Designing a minibinder for a LysM domain/BON superfamily protein

A helix-borne tryptophan is the landmark of this site on the target, a LysM domain/BON superfamily protein from Bacteroidota. Near it lie a loop and several strands, offering both side chains to pack against and backbone groups for hydrogen bonding.

Target sequence: MSVQNKYADLVAEAHRLEVADLQVREKDNVLYIDGTTKSTSDKDKLWETYSKIDPDFRSADVVLNLAVAEGASTEYTVASGDSLSKIGKAHGVSWQAIYEANKDIIKNPDLIQAGWKLKIPAK

Starting binder, 63 residues: EEEEEEEEEEEEELKALFEEYLELVKAGKASPEDVKAFRALYNRLSRKSNNYSIYWPYLEALP

Modelled complex:
Amino acid sequence: MSVQNKYADLVAEAHRLEVADLQVREKDNVLYIDGTTKSTSDKDKLWETYSKIDPDFRSADVVLNLAVAEGASTEYTVASGDSLSKIGKAHGVSWQAIYEANKDIIKNPDLIQAGWKLKIPAK
Amino acid sequence: EEEEEEEEEEEEELKALFEEYLELVKAGKASPEDVKAFRALYNRLSRKSNNYSIYWPYLEALP
């Protein structure tokens, strides 16, 4: 079974959701699916379809690379040893912008916890 | 509550494994099995967050 046949439902769902700049390429029996969804909801739908094909998330014959186009900010999960300054530097935004976007969670910008999911505003 | 803590620990473990494979890929020492693991970890991490999209060029450059 070819990777295109194996993941046909996934590619069909990407077309149904009208994923922007959708590119589907096969290289050495690996299927690369790259594109931009309209929303986080659409990204989640595609990952749901993926899970029906590979429920253990162990497949090595596909790569699904999805960006989200809507004005929704990127989500970042705080790792041990992170600071807003380090996170901002890594994402190309100021730490003040991250703080302003997450005032519902962050009460003190010097005190962030591993596991927090922060909105990283677009540049 | 248990699911949130487990997911955080899982992502940290996946990230550490991903970084080990990334170093092998960057050094040109990744076996075919290492390359497969690298792709699978990318999928698992990129599903969880967009933080890993900066590594996409390494996926495109794989043999």

At the start, the binder's second helix lies against that tryptophan, target W47, and the target stretch from F57 to N65. Its third helix reaches the strands carrying target R25, Y32, D34, V63 and N65. All structures and binding effects here come from computation, not experiment. Each trial changes only the binder and is judged against the parent sequence, the best design up to that point.

1. Would you keep or drop the variant with A40->V and W56->F? Result: Keep it; predicted binding improves, and it becomes the parent sequence. On the second helix, binder V40 retains alanine's contact with target R58 and also reaches target A60. On the third, binder F56 covers target Y32, D34, V63 and N65, as tryptophan did. The binder shifts, gaining backbone-mediated hydrogen bonds with target F57, K43 and Y32. It may simply sit better, though neither change can be credited alone.

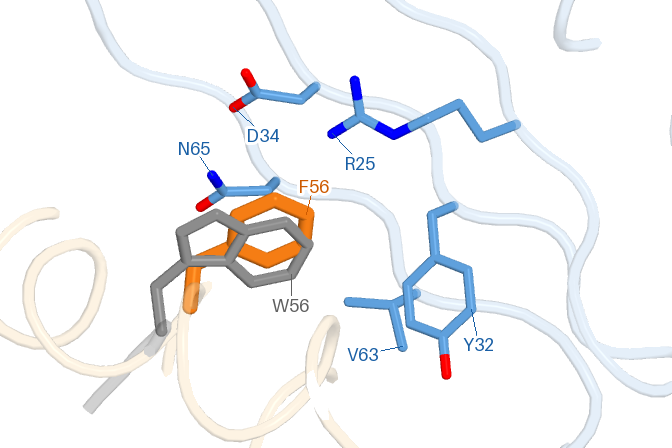
W56->F is shown with the old side chain in gray, the new one in orange, and target R25, Y32, D34, V63 and N65 in blue. Dashes in these pictures mark polar contacts in a single prediction; the text goes by what most predictions agree on, which may be fewer bonds.

2. What is the net effect on binding of Y42->S and N43->L? Result: A large predicted loss. In the parent's second helix, Y42 rests on target V63 and hydrogen-bonds to target N65, while binder N43 lies against target W47 and bonds to the backbone of target V62 and L64. The variant cannot be placed reliably. Leucine's side chain cannot make those bonds and serine offers little packing surface, so either could be responsible.

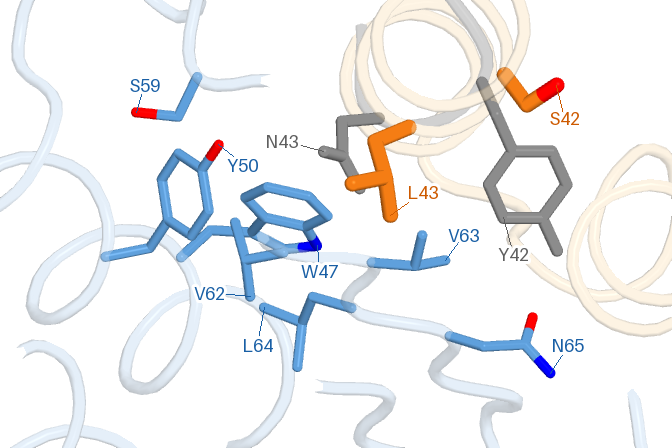
N43->L and Y42->S are overlaid on the parent's pose near target W47, V62, V63, L64 and N65.

3. Is binding increased, decreased or unchanged by R39->D and F56->H? Result: Sharply decreased in the prediction, with no dependable binding position. Binder R39, on the second helix, had stretched across target V30 and V63 to bond with the backbone of target A60. Aspartate is probably too short for that role, and the more polar histidine may be a poorer cover for target Y32 and V63.

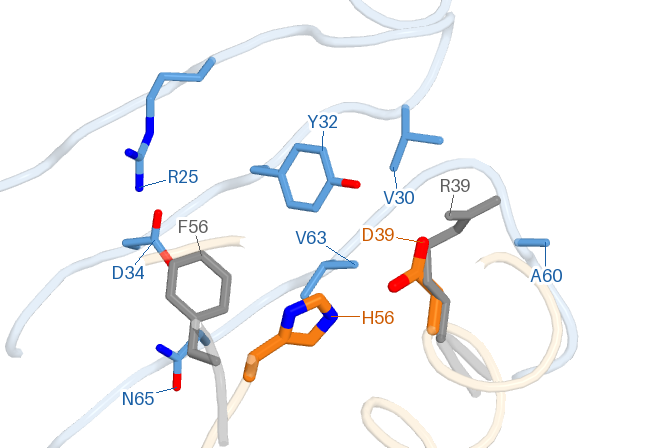
R39->D and F56->H appear with target V30, Y32, D34, A60, V63 and N65.

4. What do R44->S and E60->A do to the strength of the complex? Result: They weaken it, as modelled. Binder R44, on the second helix, had bonded to the backbone of target F57 despite the nearby positive charge of target R58. Binder E60, on the third, had formed a salt bridge with target R25. Both short replacements only graze the target, and this trial cannot separate the two losses.

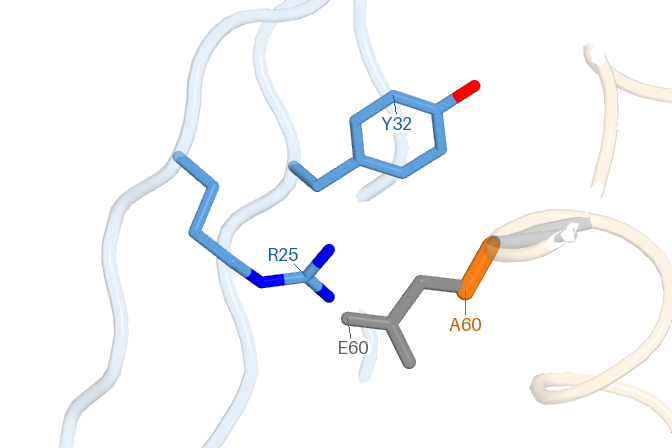
E60->A is shown by target R25 and Y32, with the parent overlaid on the new pose.

5. Would you keep or drop E3->Y with Y42->F? Result: Keep them; computed binding improves, and both enter the parent sequence. Binder position 3, on the first helix, has no lasting target contact in either form. Binder F42 gives up the hydrogen bond to target N65 but still packs against target V63 and N65, suggesting that the ring matters more than the hydroxyl. Binder E60 also gains contact with target Y32 and a backbone hydrogen bond to target K27.

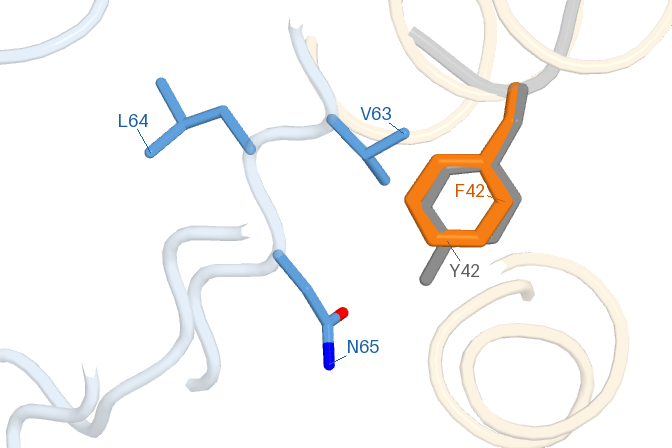
Y42->F is shown beside target V63, L64 and N65.

6. What is the net effect of E60->Q and P63->S? Result: No net effect on predicted binding, so the parent sequence stays. Binder Q60 loses the salt bridge to target R25. At the binder's tail, where proline made only glancing contact, S63 packs against and hydrogen-bonds to target K27 and Y32. Hydrogen bonds from binder R44, L59 and L62 disappear, so gains and losses plausibly cancel.

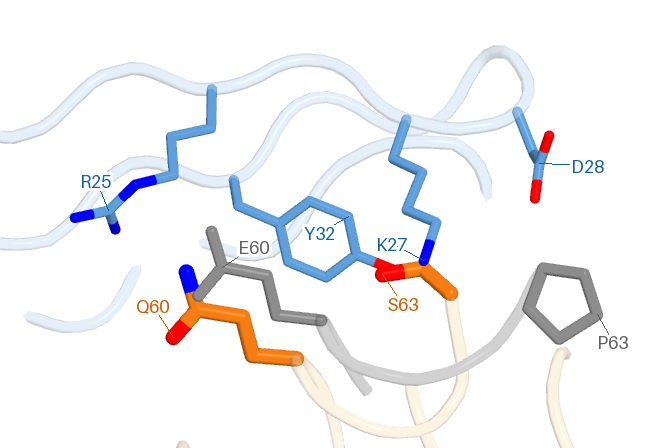
P63->S and E60->Q appear with target R25, K27, D28 and Y32.

7. Do F42->Y and N43->V leave binding increased, decreased or unchanged? Result: Greatly decreased, by prediction. Binder Y42 restores the hydrogen bond to target N65. Binder V43 touches target W47 and Y50 but lacks asparagine's bonds to the backbone of target V62 and L64, and binder R44 and S46 lose hydrogen bonds too. Since tyrosine served at position 42 in earlier parents, losing the asparagine is the likelier main cause.

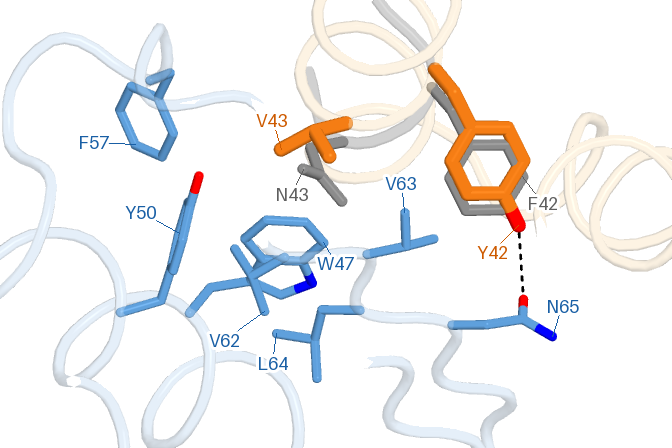
N43->V and F42->Y are shown among target W47, Y50, V62, V63, L64 and N65.

8. What do N50->Y and F56->N do to the complex? Result: They are predicted to weaken it. Binder N50, early in the third helix, had hydrogen-bonded to target K43, which tyrosine merely brushes. Binder N56 bonds to target N65 but gives up the ring's broad packing, and binder E60 ends up near the like-charged target D34. The new polar contact seems a poor trade for what is lost.

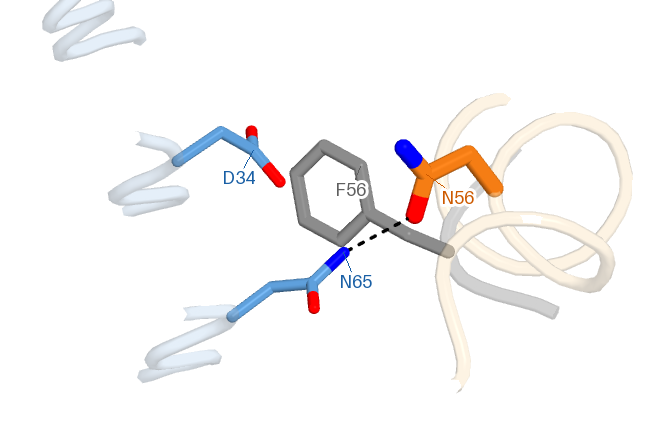
F56->N is shown by target D34 and N65, with the parent overlaid on the new pose.

9. Would you keep or drop F56->N with E60->M? Result: Drop them; modelled binding suffers. This time binder N56 bonds to target D34 and touches target N65, while binder M60 holds none of glutamate's contacts. Binder P57 and Y58 find new packing on the strands as binder L59 loses its own contacts. That rearrangement apparently cannot make up for the missing ring and the lost grip at position 60.

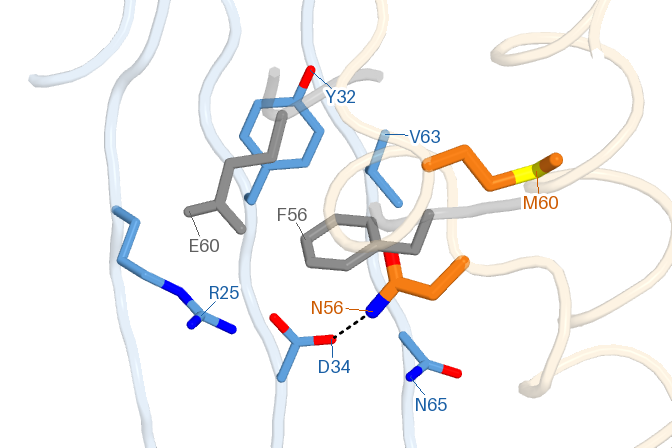
F56->N and E60->M appear with target R25, Y32, D34, V63 and N65.

10. What is the net effect of V40->Y and F56->M? Result: A large loss in computed binding. Binder Y40 meets target F57 instead of target R58 and A60, perhaps because it is too bulky for valine's place. Binder M56 retains target V63 and N65 but loses target Y32 and D34. Hydrogen bonds from binder R44 and L62 also vanish, and binder E60 approaches the negative charge of target D34.

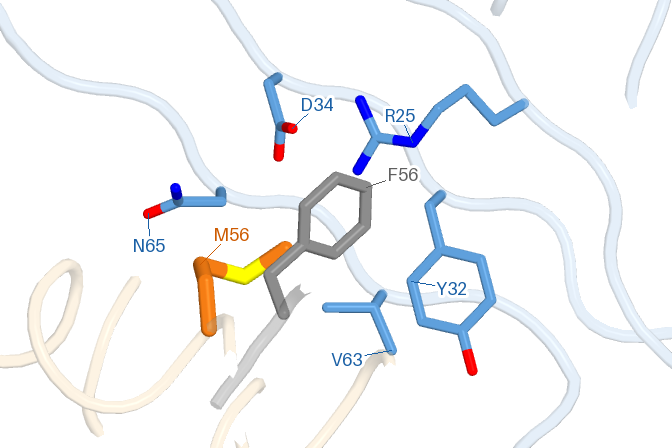
F56->M is shown against target R25, Y32, D34, V63 and N65.

11. Is binding increased, decreased or unchanged by E1->S and S46->A? Result: Increased in the prediction, and both changes join the parent sequence. The binder's first residue has no steady contact before or after. Binder position 46 bonds to target K43 through its backbone, so alanine preserves that link. The contacts do not explain the gain, although alanine's preference for helices might steady the second helix.

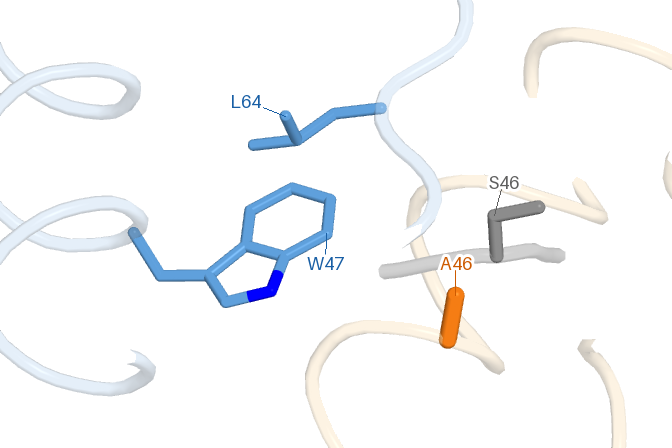
S46->A is shown near target W47 and L64.

12. What do R39->V and F56->S do to the strength of the complex? Result: They weaken it greatly, as modelled. Binder V39 touches target A60 but loses arginine's backbone bond there and its packing on target V30 and V63. Binder S56 swaps the ring's packing for a hydrogen bond to target D34, whose charge again lies near binder E60. Both replacements seem too short to cover the strands.

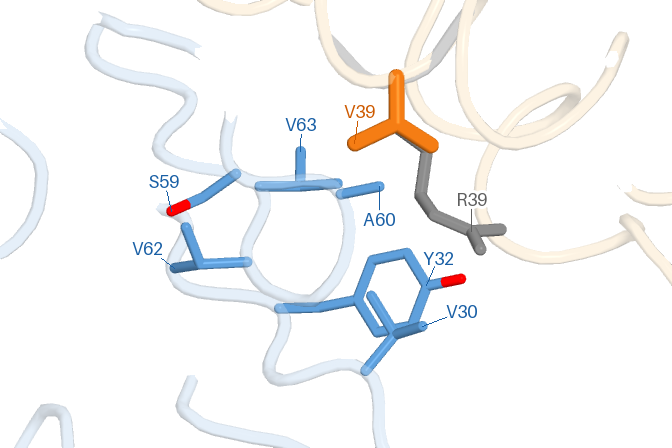
R39->V appears with target V30, Y32, A60 and V63.

13. Would you keep or drop E5->R with R39->Q? Result: Drop them; predicted binding suffers badly. Binder position 5 makes no steady contact either way, which points toward position 39 without proving it. Glutamine still touches target V63 but loses target V30 and the backbone bond to target A60, while binder R44 and E60 also lose hydrogen bonds. Arginine's long reach and hydrogen-donating tip probably both matter.

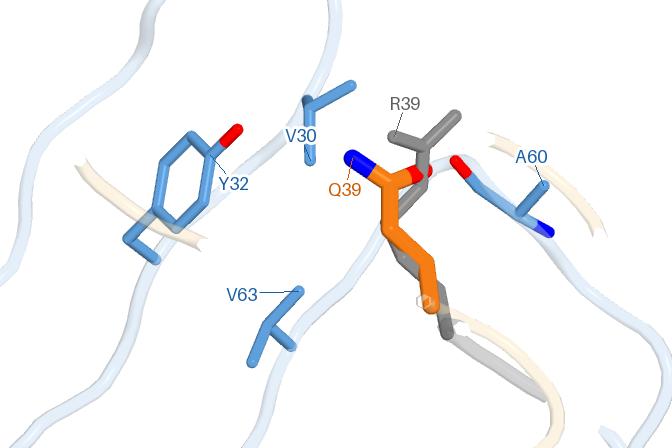
R39->Q is shown beside target V30, Y32, A60 and V63.

14. What is the net effect of A46->K and F56->M? Result: A large loss in expected binding. Binder K46 gives up the backbone link to target K43, instead lying against target N65 and bonding to the backbone of target L66. Binder M56 only skims the strands. As in trial 10, a flexible chain seems a poor substitute for the flat ring, though lysine may share the blame.

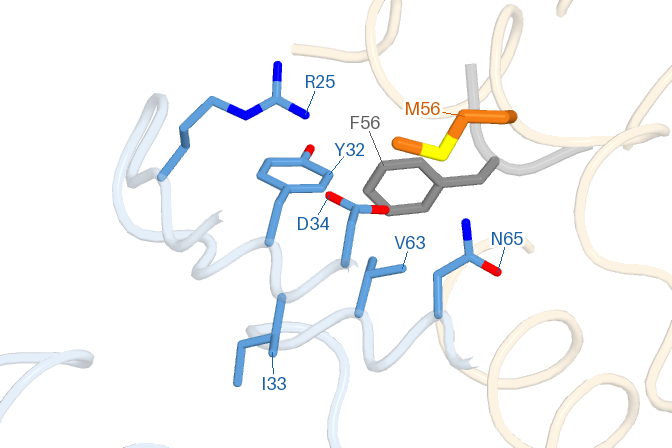
F56->M appears with target R25, Y32, D34, V63 and N65.

15. Do R39->T and F42->M leave binding increased, decreased or unchanged? Result: Steeply decreased, by computation. Binder R39 and F42 had both pressed against target V63, with the arginine also bonding to the backbone of target A60. No reliable arrangement emerges for the variant, so its contacts are unknown. Disturbing both residues may loosen the second helix from the target strand.

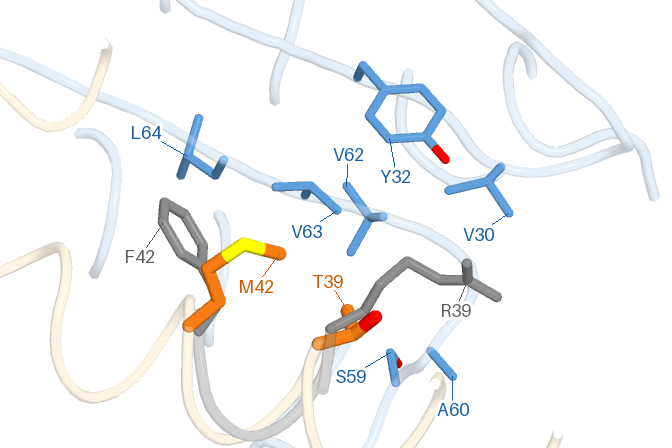
R39->T and F42->M are overlaid on the parent's pose near target V30, A60, V62, V63 and L64.

16. What do E4->Y and E60->A do to the complex? Result: Nothing notable in the prediction, and the parent sequence stays. Binder E4, on the first helix, had touched target S85 and W95 outside the main site, near the like-charged target D110; tyrosine makes no steady contact. Binder A60 loses the salt bridge to target R25 and scarcely reaches target Y32. The bridge may be dispensable, which would implicate R44->S in trial 4, unless relief of repulsion at position 4 hides a cost.

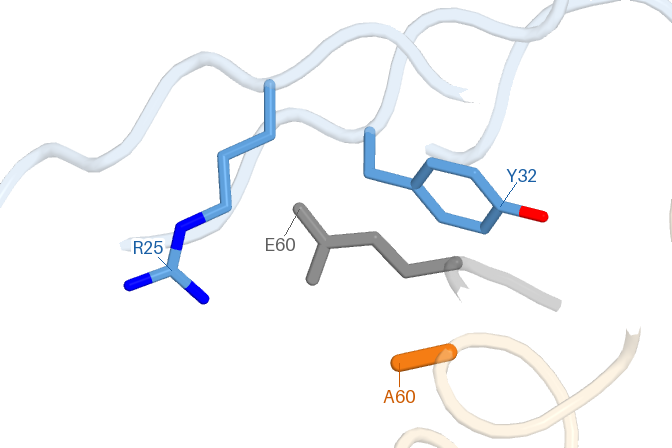
E60->A is shown beside target R25 and Y32.

17. Would you keep or drop V40->Q with F56->I? Result: Drop them; computed binding suffers severely, and the variant has no trustworthy placement. Binder V40 had fitted against target R58 and A60, and binder F56 across the strands. Glutamine is longer and more polar than valine, and branched isoleucine lacks a flat face, so either could spoil the fit.

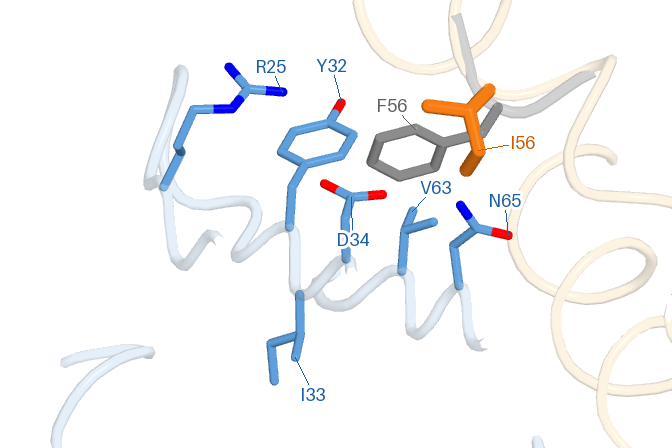
F56->I appears with target R25, Y32, D34, V63 and N65.

18. What is the net effect of E8->Q and S49->T? Result: A net loss in predicted binding. Binder E8, on the first helix, had rested on target W95 near the like-charged target D110, whereas glutamine holds no contact. In a binder loop, S49 had lightly touched target K43 and E100, and T49 gains a backbone hydrogen bond to that lysine. Lost packing may outweigh the new bond, but the contacts give no clear explanation.

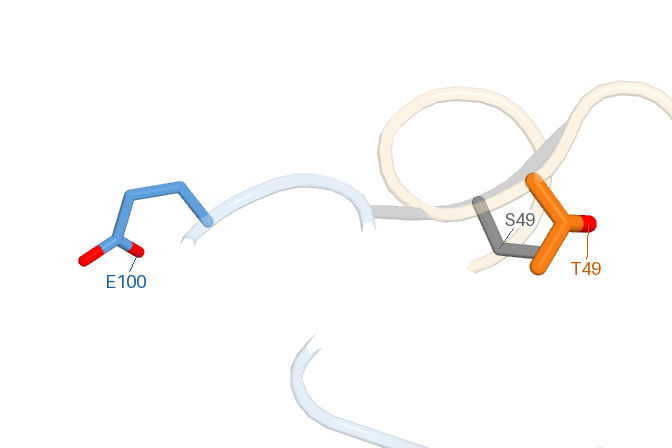
S49->T is shown near target E100.

19. Is binding increased, decreased or unchanged by Y21->I and E60->L? Result: Increased, as modelled, and this variant becomes the parent sequence. Binder position 21, on the first helix, has no steady target contact in either form. Binder L60 trades the salt bridge for packing against target R25, while still touching target Y32 and bonding through its backbone to target K27. Binder S53 gains a hydrogen bond to target N65. Leucine plausibly suits the tyrosine ring and arginine's hydrocarbon stem, though I21 could contribute indirectly.

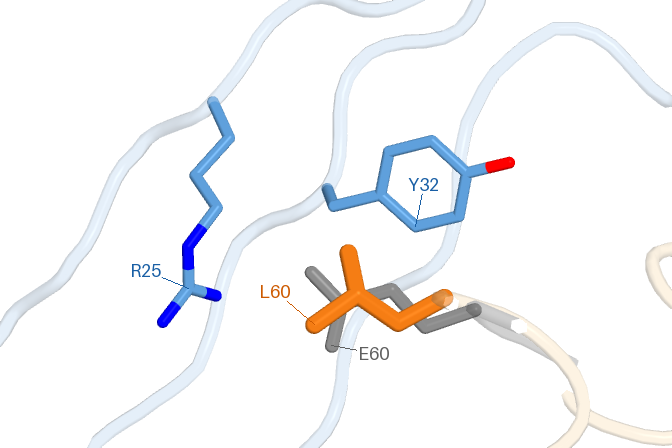
E60->L appears with target R25 and Y32.

The best design overall comes from trial 19 and is predicted to bind far better than the start, with a confidently modelled interface. It carries E1->S, E3->Y, Y21->I, A40->V, Y42->F, S46->A, W56->F and E60->L.

Final sequence: SEYEEEEEEEEEELKALFEEILELVKAGKASPEDVKAFRVLFNRLARKSNNYSIYFPYLLALP

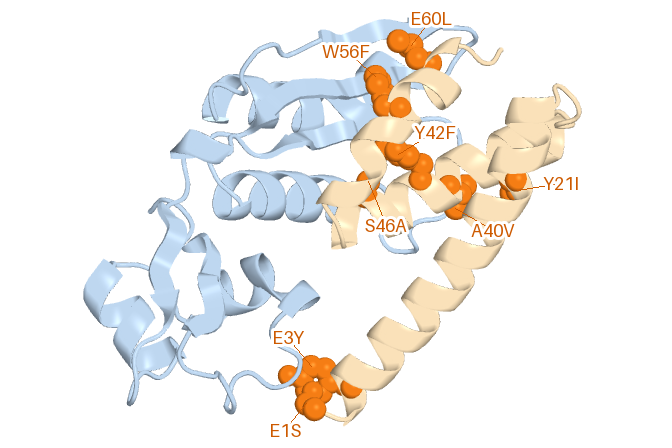
The whole final complex shows the target in pale blue and the binder in pale orange, with side chains that differ from the start as orange spheres.

Against this target, the predictions favor a second helix whose side chains hydrogen-bond to the target's backbone: binder R39 to target A60, binder N43 to target V62 and L64, and binder R44 to target F57. Around these they favor nonpolar binder residues, with a compact valine at 40, phenylalanine at 42 against target V63 and N65, and alanine at 46. On the third helix they favor phenylalanine at 56, spread over target Y32, D34, V63 and N65. Binder position 60 is more forgiving, and leucine against target R25 and Y32 can stand in for the salt bridge.

The predictions disfavor shorter side chains at binder position 39, hydrophobic replacements for the asparagine at 43, larger residues at 40, and polar or non-aromatic residues at 56, even when these make a new hydrogen bond. Because the changes come in pairs, each preference for a single position remains an inference.